# Side-chain swaps in a minibinder for a TfoX/Sxy family protein

The target is a bacterial TfoX/Sxy family protein.

Target sequence: MKKRSRPRRATGDRASPRQRQTGAPRADTLTPRLRSLLSGRHGIEERRMFGGTAFLLNGHMICGVQGDALVLRLGSEGAAAALEQPRTRPMDFTGKPLASMIYVDVAGYRQQADLRGWVEQAVRFARTLPPK

Starting binder: MRVDPDEAHELLGEDAYDQPREAARIVERYVREFRRRIRRGRRLTARERRLLRLMEQFLREQRELAR

The predicted pose of the binder on its target:
């Protein structure tokens, strides 16, 4: 049998900067990105809700931020379909999943094209709702 | 007033976002009833405690927005 040598790691090198904070405090980069995607649209309102931010279109909640999660209102059919995709999860902050709303994790919205796609889906749903 | 956790769940979802003034009026009644139960020495379930915290947070935030 061949004898296997393990590659030896360099010893005594500089310590990895593991606890280097990734933002001190990490600026909420999601809220400004949503603001940018929605700015200039007629009927957009921004509101503080449940420790995060919510955006409304003509009085209907469309999307928001809770911690680092993207919140989306997609309606019950849209939410169910979206939950089949990676990086999505039920919005269950009340102790029970909301049927029309989901969370998307950072990896699911990191790319601007992905974030834009999610936001447009939420806008499409909101436009199916009666005007206020 | 009876407090139904499933009704509170629905209220704190879409209604809180879309109709915050109407939701706040109803939420205030729920908070008063939960606090009354606590004053009488009754325990809240874990879900009821979560709902109470969320409702109190919601009311605080609505007061800040009204300033």

All structures and binding effects here are computed predictions, not experimental findings.

## The binder's first helix and its neighbours

Q: Binder H9 hydrogen-bonds to target T94 and touches K96 and L98, while binder E14 pairs with target R73 and hydrogen-bonds to S100. Does H9E/E14Q gain or lose affinity against the incumbent, the best design so far?

A: Neither; predicted affinity is about the same, so the starting design stays. E9 touches target T94, G95 and K96 without the hydrogen bond, and Q14 keeps only S100. The lost bonds may be dispensable, or the swaps may offset each other.

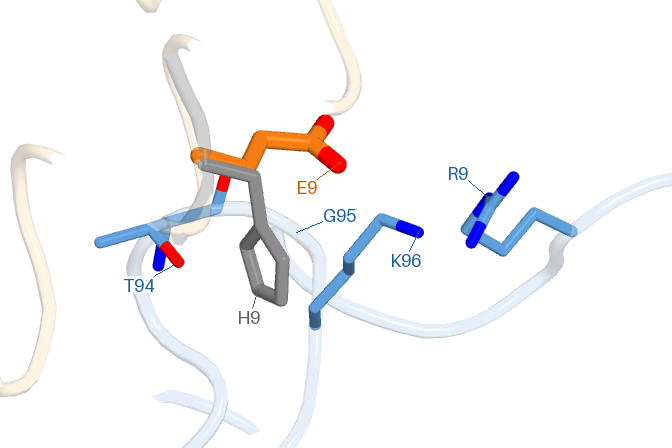
H9E near target T94, G95 and K96, with the old binder laid onto the new pose (old side chain gray, new orange, target blue). Dashes in these pictures mark polar contacts in a single prediction; a bond that most other predictions lack is treated as absent in the text.

Q: Binder L12 rests on target F50, and binder L65 has no lasting contact. What is the expected outcome of L12P/L65I?

A: Probably much weaker binding, and no reliable pose emerges. Proline may disrupt the first helix, though neither swap is tested alone.

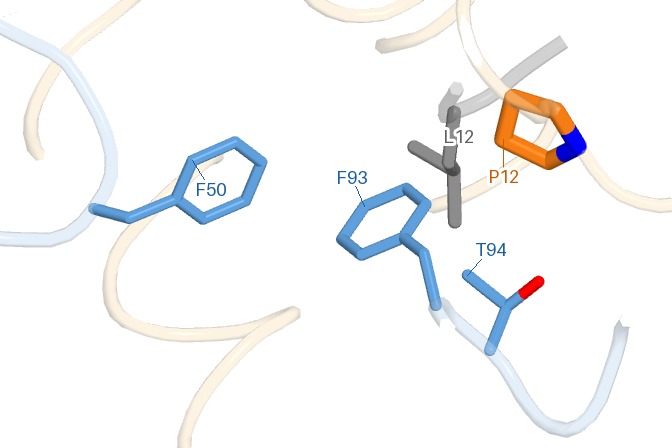
L12P beside target F50, F93 and T94.

Q: Binder D18 forms a salt bridge with target R73 and hydrogen bonds with M61 and K132. Binder L51 touches target T94. How would you rate D18V/L51S?

A: Very harmful in the prediction, which leaves the binder's placement uncertain. Losing either the charge or the leucine's packing could be responsible.

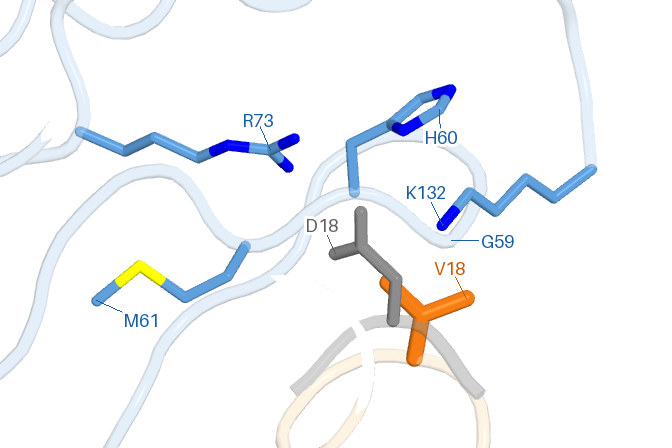
D18V near target H60, M61, R73 and K132.

Q: Binder H9 lies against target T94, K96 and L98. Would you expect H9Y to destabilise the complex?

A: Yes, the modelled complex is less stable. Y9 touches target T94, G95 and K96 and loses the hydrogen bond. E9 lost that bond too in a variant that held level, so tyrosine's bulk may be the problem.

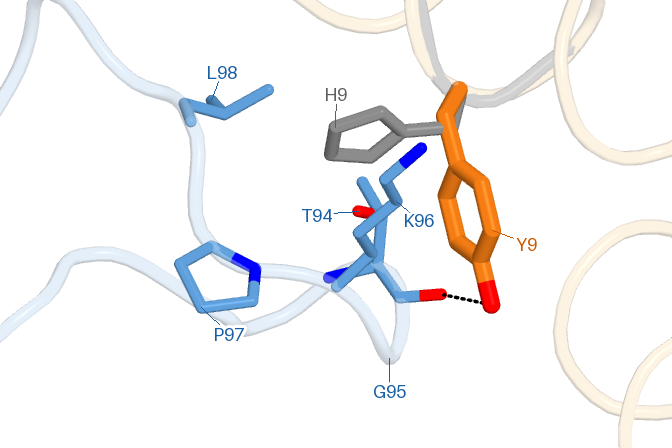
H9Y along the target loop from T94 to L98.

## Around the target's F50 loop

Q: Binder L51 touches target T94, and binder E61 hydrogen-bonds to the backbone of target F50 and G51. Is L51F/E61Q predicted to strengthen or weaken binding?

A: It is predicted to weaken it greatly, with no dependable pose. Glutamine may suit that backbone less well than a carboxylate, or phenylalanine may crowd the interface.

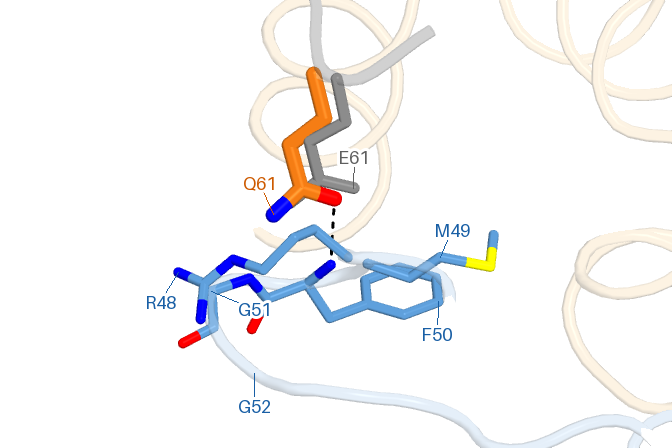
E61Q beside target M49, F50 and G51.

Q: Binder G13 only grazes target L98. Does G13W gain or lose affinity?

A: It loses predicted affinity, although W13 reaches target F50, Q66, M91, L98 and M101. Binder D6 loses its salt bridge to target K96, suggesting that the large ring displaces its neighbours. More contact need not mean a better fit.

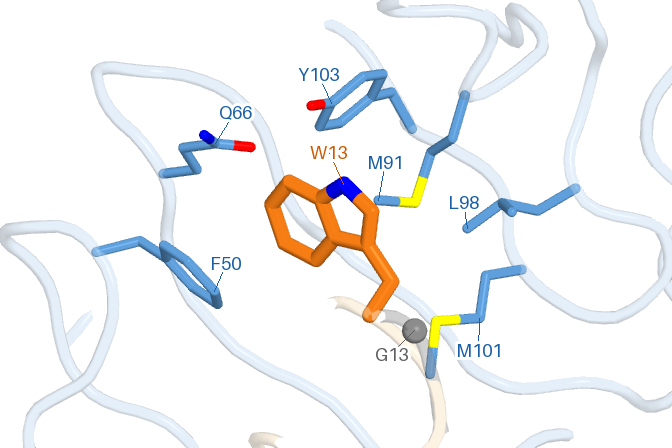
G13W among target F50, Q66, M91, L98 and M101.

Q: Binder Q57 leans on target F50. What is the expected outcome of Q57S?

A: Probably diminished binding. S57 makes no lasting contact, and binder D18 loses its hydrogen bond to target K132. Serine seems too short to cover the F50 ring.

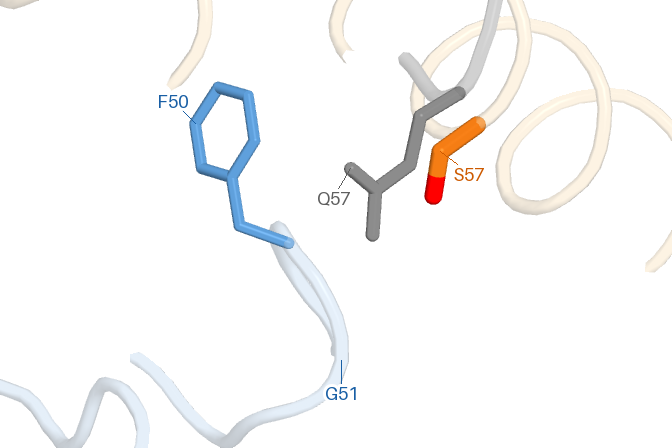
Q57S near target F50 and G51.

Q: Binder L65, near the end of the third helix, has no consistent target contact. How would you rate L65A?

A: Beneficial, by prediction, and this variant becomes the incumbent. A65 makes no lasting contact either, so the contacts do not explain the gain.

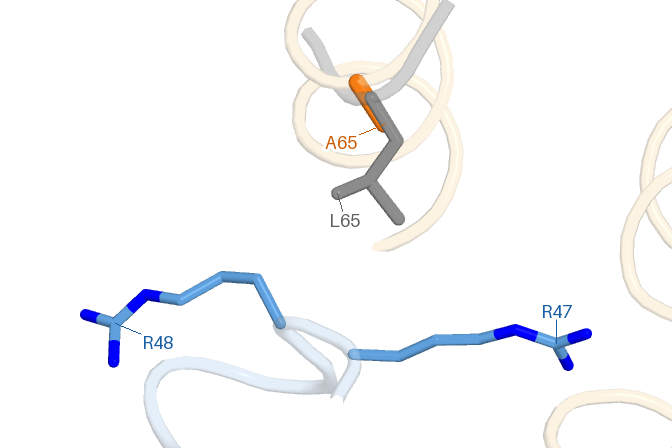
L65A with target R47 and R48.

## The binder's Y17 and the acidic side chains

Q: Binder E14 and D18 both pair with target R73, and D18 now also forms a salt bridge with target K132. Would you expect E14D/D18F to destabilise the complex?

A: Yes, severely; the model finds no convincing pose. One acid is shortened and the other removed. Both variants lacking D18 fare badly, which suggests its charge matters, but each carries another swap.

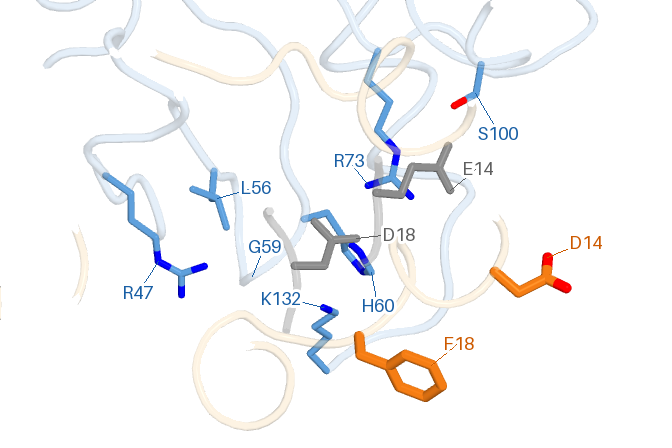
E14D/D18F laid onto the earlier design's pose, near target H60, R73, S100 and K132.

Q: Binder E61 lies against target M49 and F50 and bonds to the F50 and G51 backbone. Is E61S predicted to strengthen or weaken binding?

A: It is predicted to weaken it sharply, leaving no trustworthy pose. This swap isolates E61, whose reach and carboxylate probably both help it hold the loop.

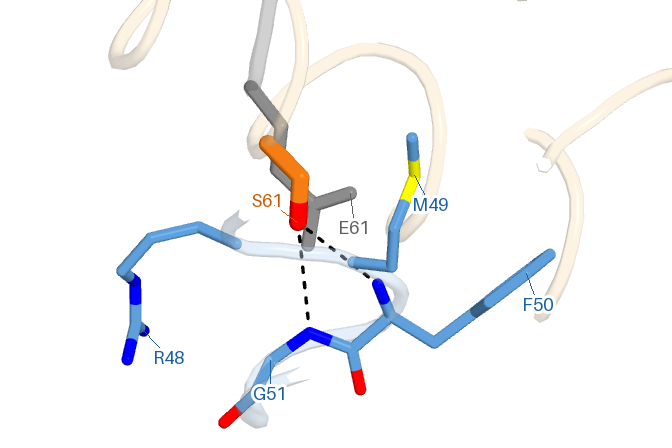
E61S beside target R48, M49, F50 and G51.

Q: Binder Y17 nestles among target M49, F50, A54, M61 and M101, with a backbone hydrogen bond to target R47. Does Y17R gain or lose affinity?

A: It loses a great deal of predicted affinity, and the pose becomes uncertain. A charged side chain presumably suits this nonpolar pocket poorly.

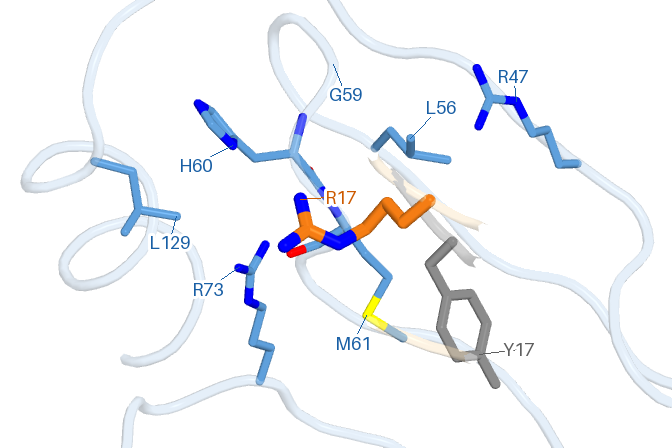
Y17R laid onto the earlier design's pose, near target R47, L56, M61 and R73.

Q: Binder Y17 fills that pocket while E61 holds the target's F50 loop. What is the expected outcome of Y17R/E61D?

A: Probably far weaker binding, again without a reliable pose. Y17R does that alone, so we learn little about the shorter acid.

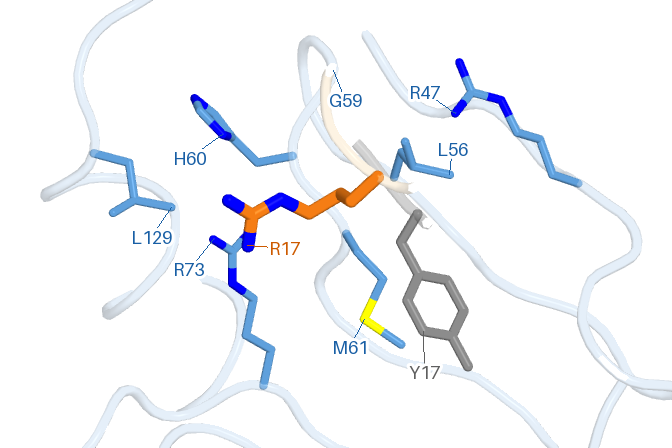
Y17R from the paired variant, laid onto the earlier design's pose near target R47, L56 and M61.

Q: Binder Y17 sets its ring against the target's methionines and F50. How would you rate Y17H?

A: Very harmful in the model, with no settled placement. Histidine is aromatic but smaller and more polar, so the pocket appears to want a large, mostly nonpolar ring.

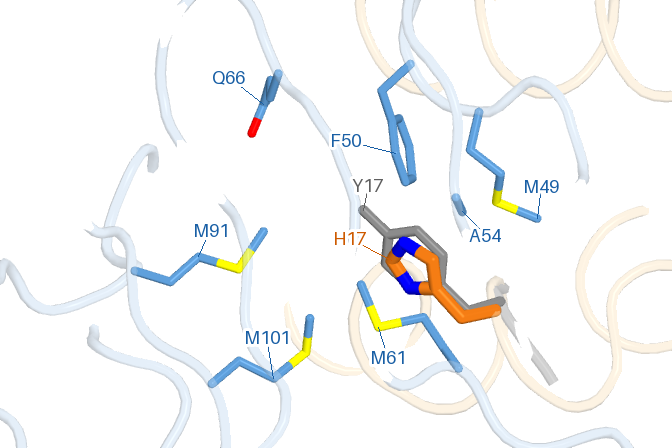
Y17H among target M49, F50, A54, M61 and M101.

## Beside the target's F93, R47 and K132

Q: Binder L12 now touches both target F50 and T94. Would you expect L12W to destabilise the complex?

A: Yes, greatly, the model predicts. W12 adds target F93, but binder R50 and L54 lose target T94, and binder D18 loses its hydrogen bond to target K132. The ring probably pushes aside packing that leucine permits.

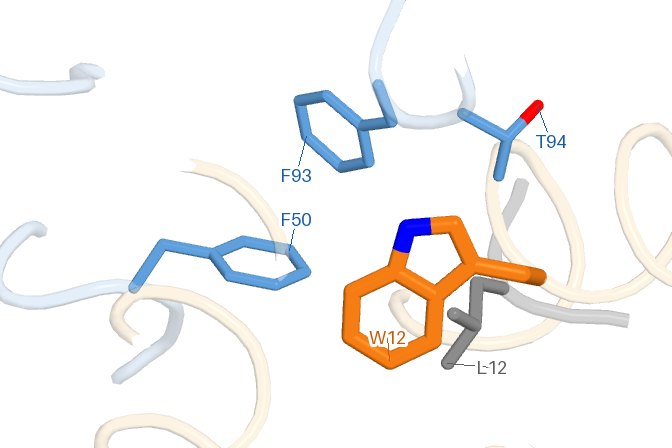
L12W against target F50, F93 and T94.

Q: Binder P20, at the start of the second helix, touches target R47. Is P20E predicted to strengthen or weaken binding?

A: It is predicted to weaken it greatly, with no credible pose despite the nearby positive charge. Proline's rigidity may be what positions binder Y17 and D18.

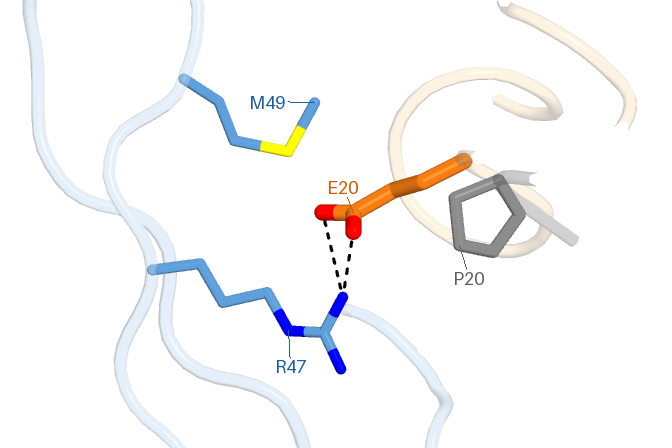
P20E near target R47 and M49.

Q: Binder Q19, in a loop, only brushes target K132. Does Q19Y gain or lose affinity?

A: It gains predicted affinity and becomes the incumbent, keeping L65A. Y19 packs against target K132, and binder D18 adds a hydrogen bond to target H60. An aromatic face suits lysine's long side chain and may steady this edge.

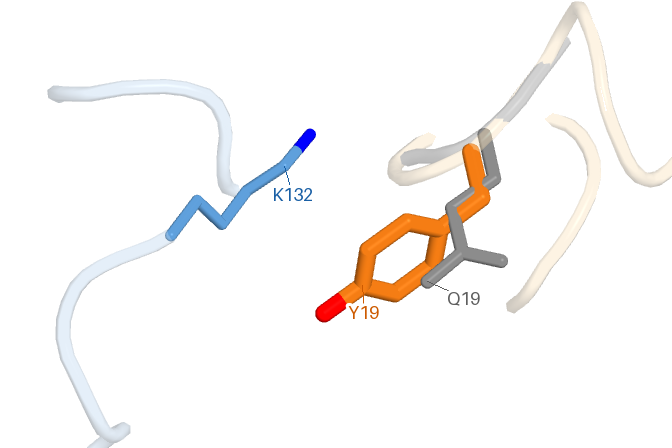
Q19Y beside target K132.

Q: Binder M1 has no lasting contact, and binder L54 touches target F50, F93 and T94. What is the expected outcome of M1G/L54I?

A: Probably improved binding, and both swaps are kept. G1 makes no lasting contact, while I54 retains target F50 and F93 but leaves T94. Isoleucine may fit those rings better, though neither swap can be credited alone.

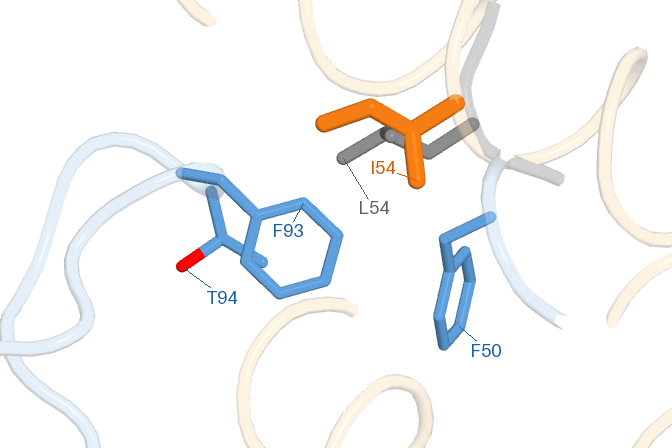
L54I beside target F50, F93 and T94.

## What the target wants from a binder

The best design carries M1G/Q19Y/L54I/L65A and is predicted to bind far better than the start.

Final binder: GRVDPDEAHELLGEDAYDYPREAARIVERYVREFRRRIRRGRRLTARERRLLRIMEQFLREQREAAR

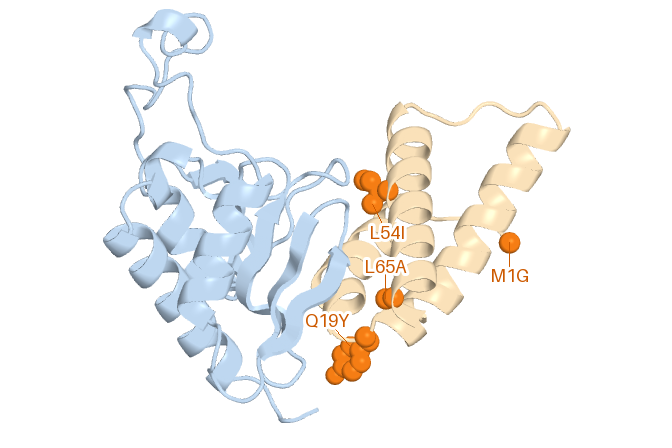
The final complex, with the target pale blue, the binder pale orange and the changed side chains as orange spheres.

The predictions favor a large aromatic at binder position 17, where Y17 fills the pocket by the target's methionines, and a long acid, E61, against the target's F50 and G51 backbone. Around target F50 they favor medium-sized nonpolar residues, binder L12 and I54, with the reach of Q57. Binder F58 packs there too but is untested.

Toward target R47, H60, R73 and K132, they favor a rigid binder P20, an aromatic Y19 and, less certainly, an acidic D18. Away from the contacts, they prefer alanine to leucine at binder position 65.

The swaps to avoid, by these predictions, are bulky rings at binder positions 9, 12 and 13, serine at 57 or 61, arginine or histidine at 17, and glutamate at 20.